The target is a DNA-binding helix-turn-helix protein from Mageeibacillus indolicus.

Target sequence: MGRNKLSDFDKHLRREIATNLNYLMKDMTQKQLSELTGIPASTLSGYLSFRSTPNAEQIKRIAEALNVDHKDIDPRSKSSEEEHEELTKLLEHKFAFDLAIKTTVKLMCELNSVGRQLVLQQAQLLKLTGRYDVCSLMRQDQSE

Starting minibinder sequence: SLERMKMTILMLLEMLAADPEADDDERGVTQELMNQFDDLVENGASEEEFREFWDEVLYYLRWRRERQRERRRRRR

Predicted starting complex, target first:
Amino acid sequence: MGRNKLSDFDKHLRREIATNLNYLMKDMTQKQLSELTGIPASTLSGYLSFRSTPNAEQIKRIAEALNVDHKDIDPRSKSSEEEHEELTKLLEHKFAFDLAIKTTVKLMCELNSVGRQLVLQQAQLLKLTGRYDVCSLMRQDQSE
Amino acid sequence: SLERMKMTILMLLEMLAADPEADDDERGVTQELMNQFDDLVENGASEEEFREFWDEVLYYLRWRRERQRERRRRRR
């Protein structure tokens, strides 16, 4: 059994980094890169041959030596602020929904049977209107 | 803000950890990312460090989604 078994995700990342490095190095030798970065040539050979994965500091040093942005080497760095914000909003909405459901259940458990029936009746009324269905296109304006 | 980002990352990782369709590789990577998140919190990492981690999580999420789509396609 191998001590450092690599996941399929890690293999995919390693391959992408090596592919980018090989493309970006076409005018520079491994020896030159080793001298500029202070990274041993045998270690660089490992990155280029899919045997190991450079860490963030090594990627930055290589990027400086190649006069490229570290984002050109590291595919993880290519996420956009738009993607971050979109996913954040979706997750916050889901979390607020889950919390609301849990809180409602806890509150109903603290009510007597009359109170529980009133909550159920309100939920049935809202559902009957159709205005608050998950797929509804109607505005969620609840002013009375 | 830094707290909003930390909560978002945690919510995503916990959702991925709860996915019943995840395979062993996906479960293992998700756990490693959760461990890294815990380390960042414990060490008081900067907003920039959490942003870089968030980028890695998004890269993993994109890889994971494609892997699951391929797995579903191959069932037939």
């Amino acid at each position: 059994m191998g001590r450092n078994k690599l996941s399929d995700f890690d293999k995919h990342l390693r391959r992408e980094i090596a592919t980018n490095l090989n493309y970006l190095m076409k005018d520079m030798t491994q020896k030159q890169l080793s001298e500029l970065t202070g990274i041993p040539a045998s270690t660089l050979s490992g990155y280029l041959s899919f045997r190991s994965t450079p860490n963030a500091e090594q990627i930055k040093r290589i990027a400086e030596a190649l006069n490229v942005d570290h984002k050109d080497i590291d595919p993880r760095s290519k996420s956009s602020e738009e993607e971050h914000e979109e996913l954040t909003k979706l997750l916050e909405h889901k979390f607020a929904f889950d919390l609301a459901i849990k809180t409602t259940v806890k509150l109903m458990c603290e009510l007597n049977s009359v109170g529980r029936q009133l909550v159920l009746q309100q939920a049935q009324l809202l559902k009957l209107t159709g205005r608050y269905d998950v797929c509804s296109l109607m505005r969620q304006d609840q002013s009375e | 803000s830094l707290e909003r980002m930390k909560m978002t990352i945690l919510m995503l990782l916990e959702m991925l950890a709860a996915d019943p369709e995840a395979d062993d590789d996906e479960r293992g990577v998700t756990q490693e990312l959760m461990n890294q998140f815990d380390d960042l919190v414990e060490n008081g990492a900067s907003e920039e460090e959490f942003r870089e981690f968030w980028d890695e999580v998004l890269y993993y999420l994109r890889w994971r989604r494609e892997r699951q789509r391929e797995r579903r396609r191959r069932r037939r």

All structures and binding outcomes described here are computed, not measured.

## Design 1

Binder Arg4 is mutated to Thr, Leu12 to Ile, Asp55 to Phe and Tyr59 to Phe. Originally, Arg4 forms salt bridges with target Glu85 and Glu92, Leu12 grazes target Leu87 and Leu91, and Asp55 hydrogen-bonds to target His84. Tyr59 nestles among target Phe9, Leu13, Pro75 and Arg76, hydrogen-bonding to His12 and Glu16.

Predicted binding is impaired, and the starting design remains the incumbent. No reliable pose emerges, but removing the hydrogen-bonding groups at binder positions 55 and 59 is a plausible cost.

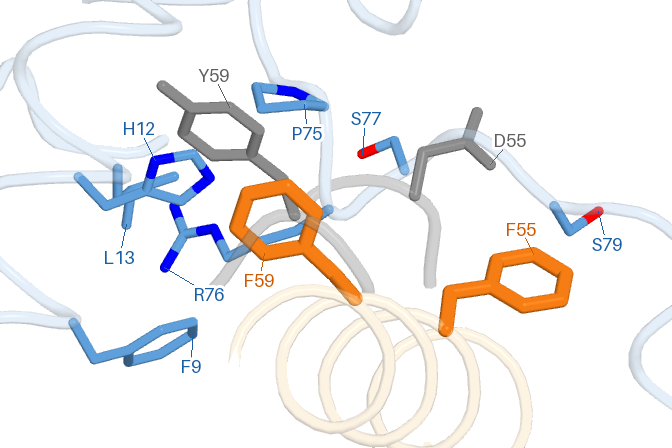
Tyr59 to Phe and Asp55 to Phe near target Phe9, His12 and Arg76, with old side chains gray, new ones orange and target residues blue. Dashes in these pictures mark polar contacts in a single prediction; the text goes by what most predictions agree on, which may be fewer bonds.

## Design 2

The binder mutations are Thr8 to Tyr, Glu56 to Leu, Tyr59 to His and Arg67 to Val. Thr8 rests on target Thr88 and Tyr59 on target Phe9 and its neighbours, while Glu56 and Arg67 pair with target Arg76 and Asp8, respectively.

The computed effect on binding is negative, so the incumbent stays. Tyr8 and Val67 find no steady partner, and Leu56 lies against target Phe9 and Arg76. His59 keeps the hydrogen bond to target Glu16 but not His12, suggesting that the smaller ring fills this site less well.

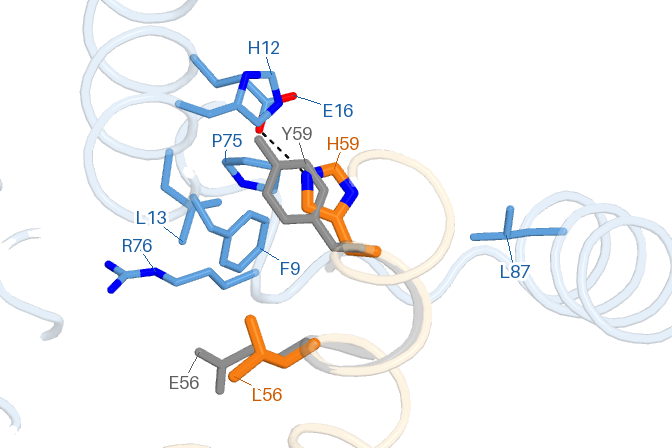
Tyr59 to His and Glu56 to Leu near target Phe9, Glu16 and Arg76, with the old binder overlaid on the new pose.

## Design 3

In the binder's first helix, Arg4 changes to Val and Thr8 to Asn. Both original residues touch target Thr88, and Arg4 also pairs with target Glu85 and Glu92.

Following these mutations, the modelled complex shows essentially unchanged binding, and neither is kept. Val4 disengages, while Asn8 hydrogen-bonds to target Thr88 and touches Leu91. The Arg4 salt bridges appear replaceable, perhaps offset by gains such as binder Glu3 pairing with target Lys106.

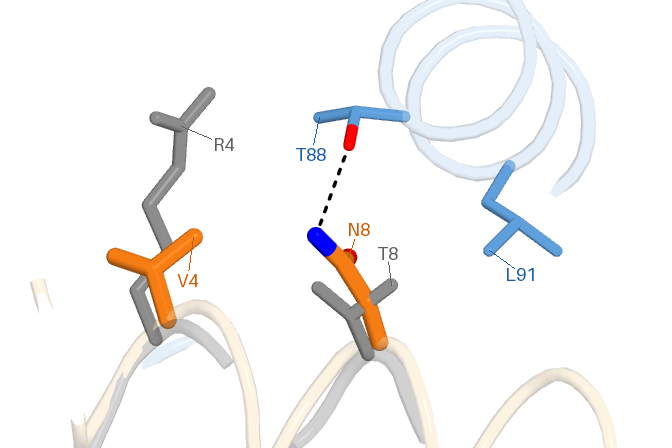
Arg4 to Val and Thr8 to Asn near target Thr88 and Leu91, with the old binder overlaid on the new pose.

## Design 4

Binder Arg4 changes to Gly, Met11 to Glu, Tyr60 to Trp and Trp63 to Ile. Beyond the Arg4 salt bridges, this involves Met11 against target Leu91 and Phe95, Tyr60 against target Phe9, and Trp63 across target Asp8, Phe9 and His12.

The binder is now predicted to bind far less readily, and the incumbent stands. Its placement is uncertain; a charge beside hydrophobic residues and disrupted aromatic packing are both possible causes.

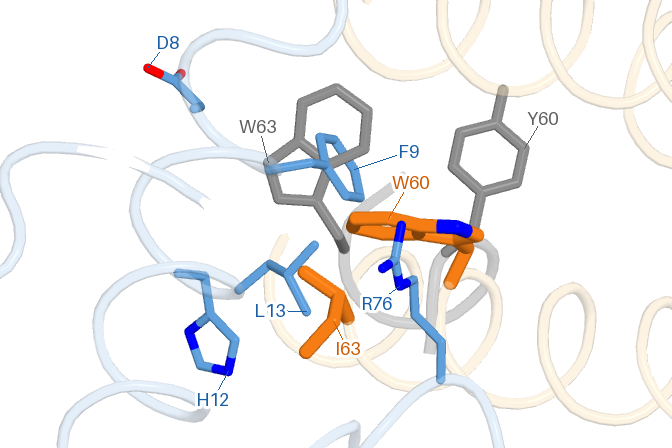
Trp63 to Ile and Tyr60 to Trp near target Asp8, Phe9 and His12.

## Design 5

The binder mutations are Asp25 to Thr and Tyr60 to Arg. Asp25, in the second helix, hydrogen-bonds to the backbone of target Asp8 despite their like charges. Tyr60, in the third, leans on target Phe9.

Modelled binding moves sharply downward from the incumbent, which is retained. No dependable pose results. Any relief of charge repulsion may be outweighed by disturbing the backbone bond or the aromatic contact.

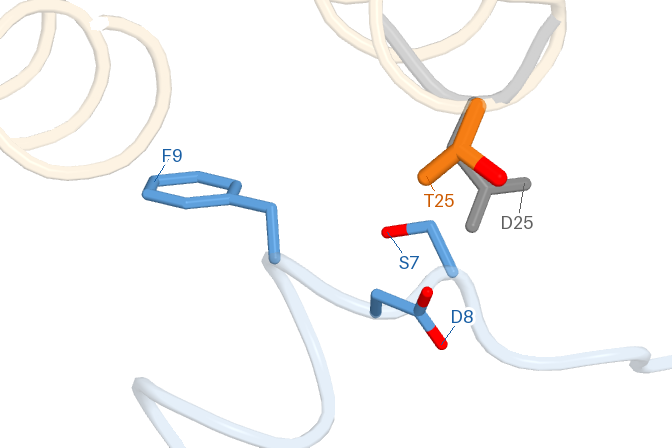
Asp25 to Thr near target Ser7, Asp8 and Phe9, with the variant overlaid on the earlier pose.

## Design 6

Binder Leu10 is mutated to Phe and Glu56 to Thr. Leu10 has no consistent target contact, whereas Glu56 forms a salt bridge with target Arg76.

Predicted binding is improved, and this design becomes the incumbent. Phe10 reaches target Val105, and Thr56 still lies against target Arg76 without the charge pair. The larger ring may add useful hydrophobic contact, although the two mutations cannot be credited separately.

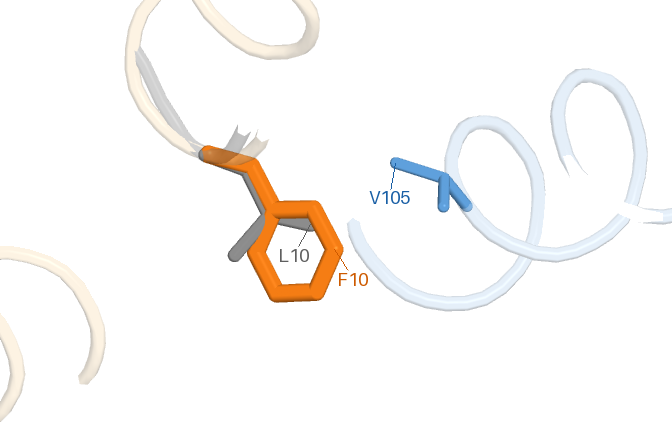
Leu10 to Phe beside target Val105, with the old binder overlaid on the new pose.

## Design 7

Binder Thr8 changes to Ile, Arg62 to Met and Arg67 to Tyr. Thr8 touches target Thr88, Arg62 bonds to target Ser79 and Glu83, and Arg67 pairs with target Asp8.

The computed effect is strongly negative, and the mutations are dropped. The binder shifts: Ile8 only brushes target Glu92, Met62 disengages, and Tyr67 meets target Asp8 without a salt bridge. Removing positive partners for these acidic target residues probably contributes.

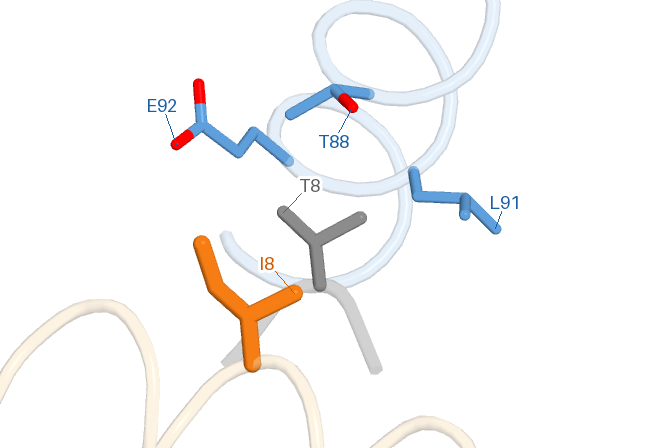
Thr8 to Ile near target Thr88, Leu91 and Glu92.

## Design 8

The binder mutations are Arg4 to Leu, Phe10 to Trp, Glu48 to Tyr and Leu58 to Phe. Arg4 pairs with target Glu85 and Glu92, Phe10 meets target Val105, Glu48 grazes target Lys60, and Leu58 rests on target His84.

The modelled complex shows impaired binding, leaving the incumbent in place. Leu4 and Tyr48 lack steady partners, Trp10 moves to target Met108 and Arg116, and Phe58 to target Glu83 and Leu87. Binder Arg51 loses its hydrogen bond to target His84, so the bulkier rings may displace useful contacts.

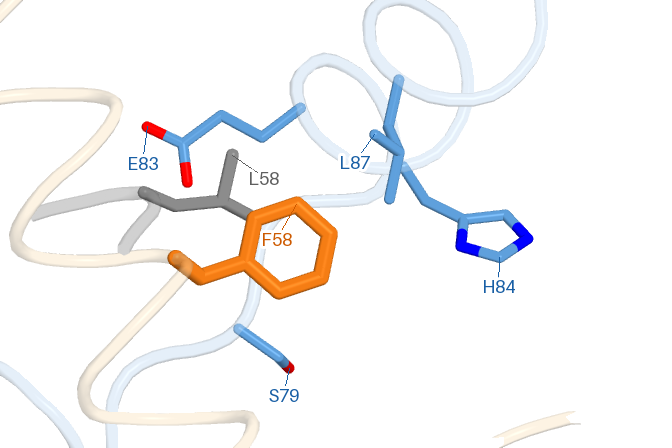
Leu58 to Phe near target Glu83, His84 and Leu87.

## Design 9

Binder Met7 changes to Ile, Leu12 to Ile and Trp63 to His. Met7 lies along target Lys102 and Lys106, Leu12 skims target Leu87 and Leu91, and Trp63 covers target Asp8, Phe9 and His12.

This binder is expected to bind less readily and is set aside. Ile12 settles against both target leucines, but Ile7 disengages and His63 no longer reaches target Asp8. The shorter side chains at 7 and 63 plausibly lose more than Ile12 gains.

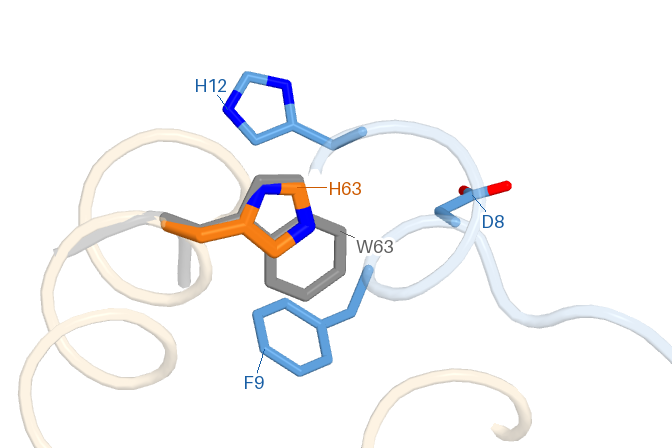
Trp63 to His near target Asp8, Phe9 and His12.

## Design 10

Binder Met15 is mutated to Ile, Arg51 to Asn and Tyr60 to Trp. Met15 contacts target Leu91 and Lys94, Arg51 bonds to target Glu81 and His84, and Tyr60 touches target Phe9.

Predicted binding falls far below that of the incumbent, which stays. The pose is unresolved. Asn is probably too short to replace Arg51, and Trp60 may fit poorly, as it also appears in design 4.

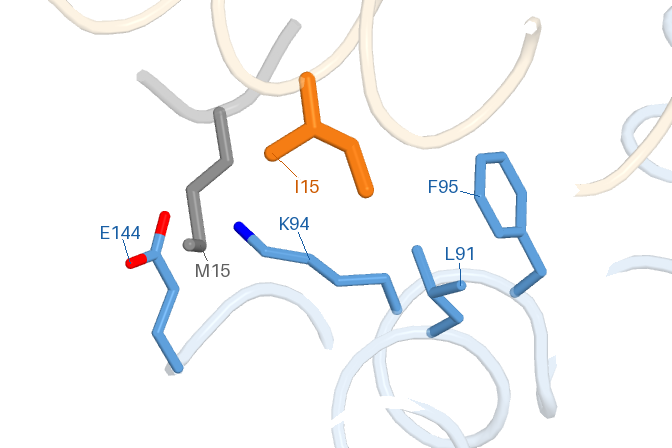
Met15 to Ile near target Leu91, Lys94 and Phe95.

## Design 11

In the binder's third helix, Asp55 changes to Tyr and Trp63 to Ile. Asp55 hydrogen-bonds to target His84, and Trp63 spans target Asp8, Phe9 and His12.

Computed binding is severely impaired, and neither mutation is kept. New contacts cannot be assigned reliably. As in designs 1 and 4, a bulky ring at 55 or loss of the broad indole at 63 may be responsible.

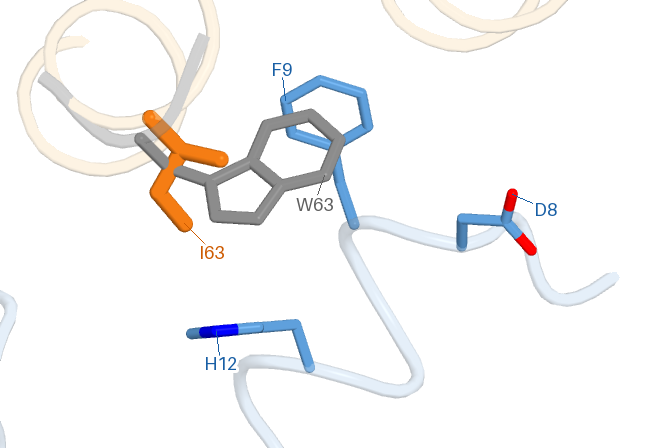
Trp63 to Ile near target Asp8, Phe9 and His12.

## Design 12

The binder mutations are Met15 to Glu, Asp38 to Asn, Glu52 to Gln and Leu61 to Arg. Met15 rests against target Leu91 and Lys94; the others only graze target Arg116, Lys60 and Leu87, respectively.

The predicted effect on binding is positive, and all four enter the incumbent. Glu15 forms a salt bridge with target Lys94, and Arg61 lies against target Leu87, while Asn38 and Gln52 remain peripheral. The new charge pair is a likely contributor, though it is not tested alone.

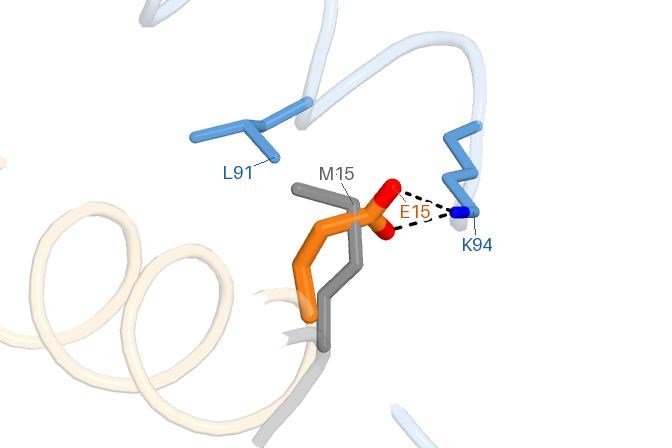
Met15 to Glu near target Leu91 and Lys94.

## Design 13

Binder Arg4 changes to Ser, Glu15 to Asn, Asp55 to Gly and Leu58 to Thr. Arg4 pairs with target Glu85 and Glu92, and Glu15 with target Lys94. Asp55 hydrogen-bonds to target Ser79 and His84, and Leu58 touches that histidine.

Following these mutations, the modelled complex shows weaker binding, so the incumbent holds. Thr58 hydrogen-bonds to target Ser79, but Ser4, Asn15 and Gly55 make little or no contact. Lost polar interactions may explain this, and glycine could also loosen the helix.

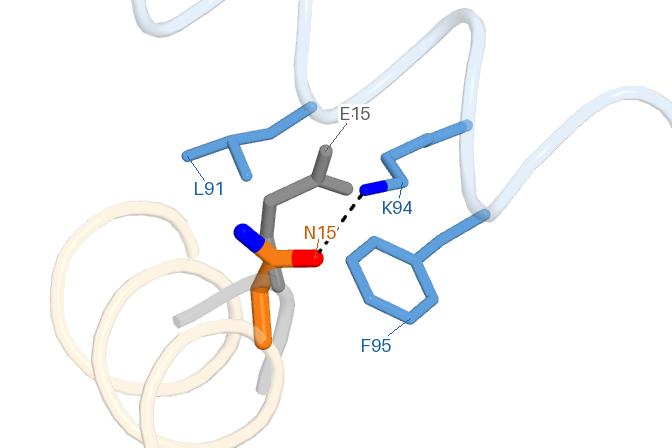
Glu15 to Asn near target Leu91, Lys94 and Phe95.

## Design 14

Binder Arg4 is mutated to Asp, Glu15 to His and Glu42 to Tyr. Each original residue forms salt bridges: Arg4 with target Glu85 and Glu92, Glu15 with target Lys94, and Glu42 with target Arg116.

The binder is predicted to bind less readily and is not retained. His15 touches target Leu91, while Asp4 and Tyr42 have no stable partner. Poorer charge complementarity is the probable cause.

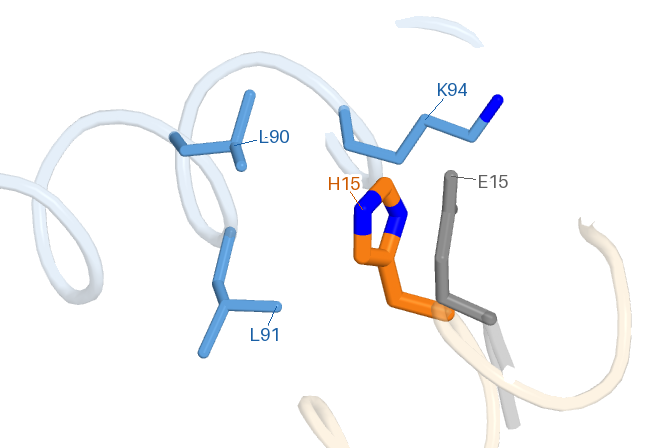
Glu15 to His near target Leu90, Leu91 and Lys94.

## Design 15

The binder mutations are Leu58 to Ile, Tyr59 to Lys, Arg62 to Tyr and Arg67 to Lys. Leu58 touches target His84, Tyr59 sits among target Phe9, His12, Pro75 and their neighbours, and the arginines pair with target Glu83 and Asp8, respectively.

Modelled binding moves steeply downward, and the incumbent remains. No trustworthy pose is found. Lysine probably substitutes poorly for the Tyr59 ring, and Tyr62 offers no charge to target Glu83.

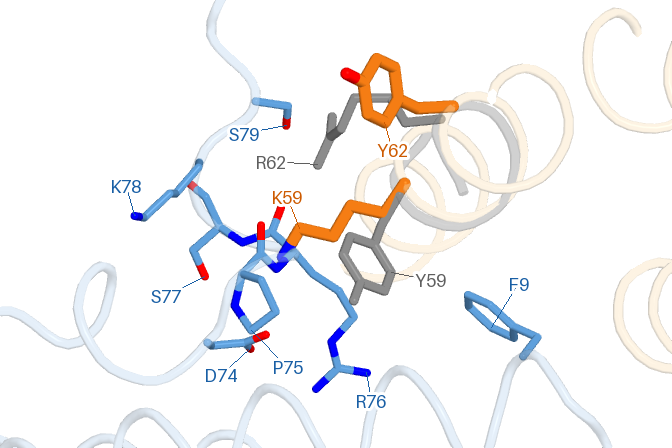
Tyr59 to Lys and Arg62 to Tyr near target Phe9, Pro75 and Arg76, with the variant overlaid on the earlier pose.

## Design 16

Binder Phe37 changes to Tyr, Arg61 to Asp and Arg62 to Lys. Phe37 has no steady contact, Arg61 lies against target Leu87, and Arg62 pairs with target Glu83.

Predicted binding is improved, making this the incumbent. Lys62 preserves the salt bridge, while Tyr37 and Asp61 do not engage the target. Binder Leu58 moves from target His84 to Glu83, and other packing is both gained and lost. These contacts do not clearly explain the improvement.

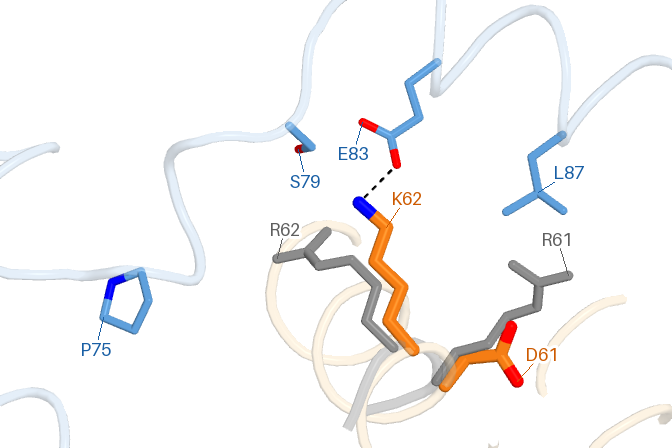
Arg62 to Lys and Arg61 to Asp near target Ser79, Glu83 and Leu87.

## Design 17

Binder Arg4 is mutated to Tyr and Lys62 to Leu. Arg4 forms salt bridges with target Glu85 and Glu92, and Lys62 with target Glu83.

The computed effect is strongly negative, and the incumbent is kept. The binder shifts, with Tyr4 resting on target Glu92 and Leu62 scarcely reaching target Glu83. Because design 3 tolerates losing Arg4, the missing charge at 62 is the likelier cause, although the bulk of Tyr4 could contribute.

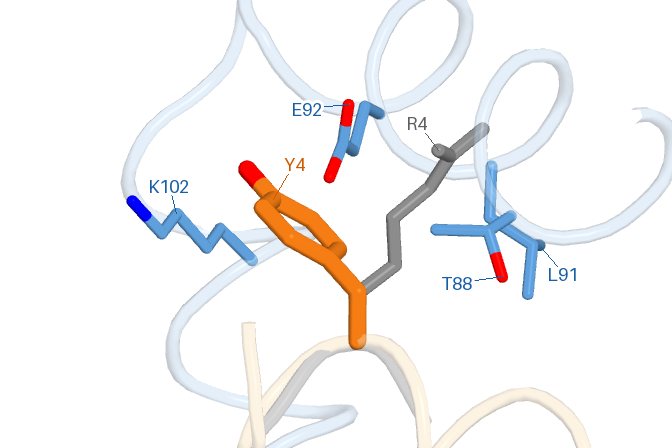
Arg4 to Tyr near target Thr88 and Glu92, with the old binder overlaid on the new pose.

## Design 18

The binder mutations are Glu14 to Phe, Asp24 to Ser, Arg51 to Tyr and Lys62 to Arg. Glu14 touches target Phe95, Asp24 has no regular partner, Arg51 bonds to target Glu81 and His84, and Lys62 pairs with target Glu83.

The modelled complex shows impaired binding, and the incumbent stands. Phe14 still meets target Phe95, and Ser24 stays unengaged. Tyr51 keeps target His84 but loses Glu81, while Arg62 switches to target Ser79. The lost salt bridges may matter, as may the separation of binder Asp25 from target Asp8.

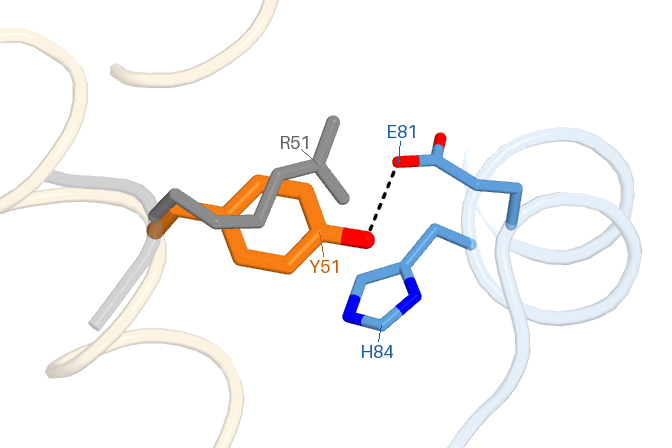
Arg51 to Tyr near target Glu81 and His84.

## Final design

Design 16 is the overall best, with predicted binding far better than at the start. It carries Leu10 to Phe, Met15 to Glu, Phe37 to Tyr, Asp38 to Asn, Glu52 to Gln, Glu56 to Thr, Leu61 to Asp and Arg62 to Lys.

Final sequence: SLERMKMTIFMLLEELAADPEADDDERGVTQELMNQYNDLVENGASEEEFRQFWDTVLYYDKWRRERQRERRRRRR

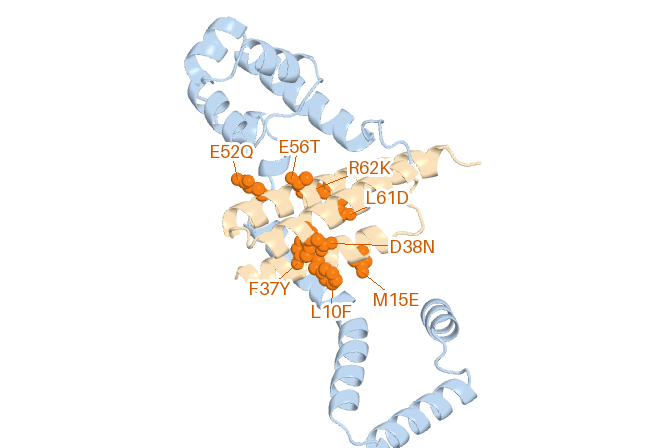
The final complex, with the target pale blue, the binder pale orange and side chains that differ from the start as orange spheres.

## What the target wants

Because mutations always come in groups, preferences at single positions are inferences. The predictions favor an aromatic cluster of binder Tyr59, Tyr60 and Trp63 around target Phe9, with Tyr59 hydrogen-bonding to target His12. They also favor binder Arg51 and Asp55 as polar partners for target His84, Asp25 at the target Asp8 backbone, and hydrophobic Met11 against target Leu91 and Phe95.

Positive side chains at binder positions 51, 62 and 67 complement target Glu81, Glu83 and Asp8, respectively. Predicted gains accompany binder Phe10, the small polar Thr56, and Glu15, which pairs with target Lys94 when introduced. Binder Arg4 appears replaceable in at least one setting.

The predictions argue against uncharged residues at binder position 62, smaller side chains at 63, bulky rings at 55 or 58, and replacing either tyrosine at 59 and 60.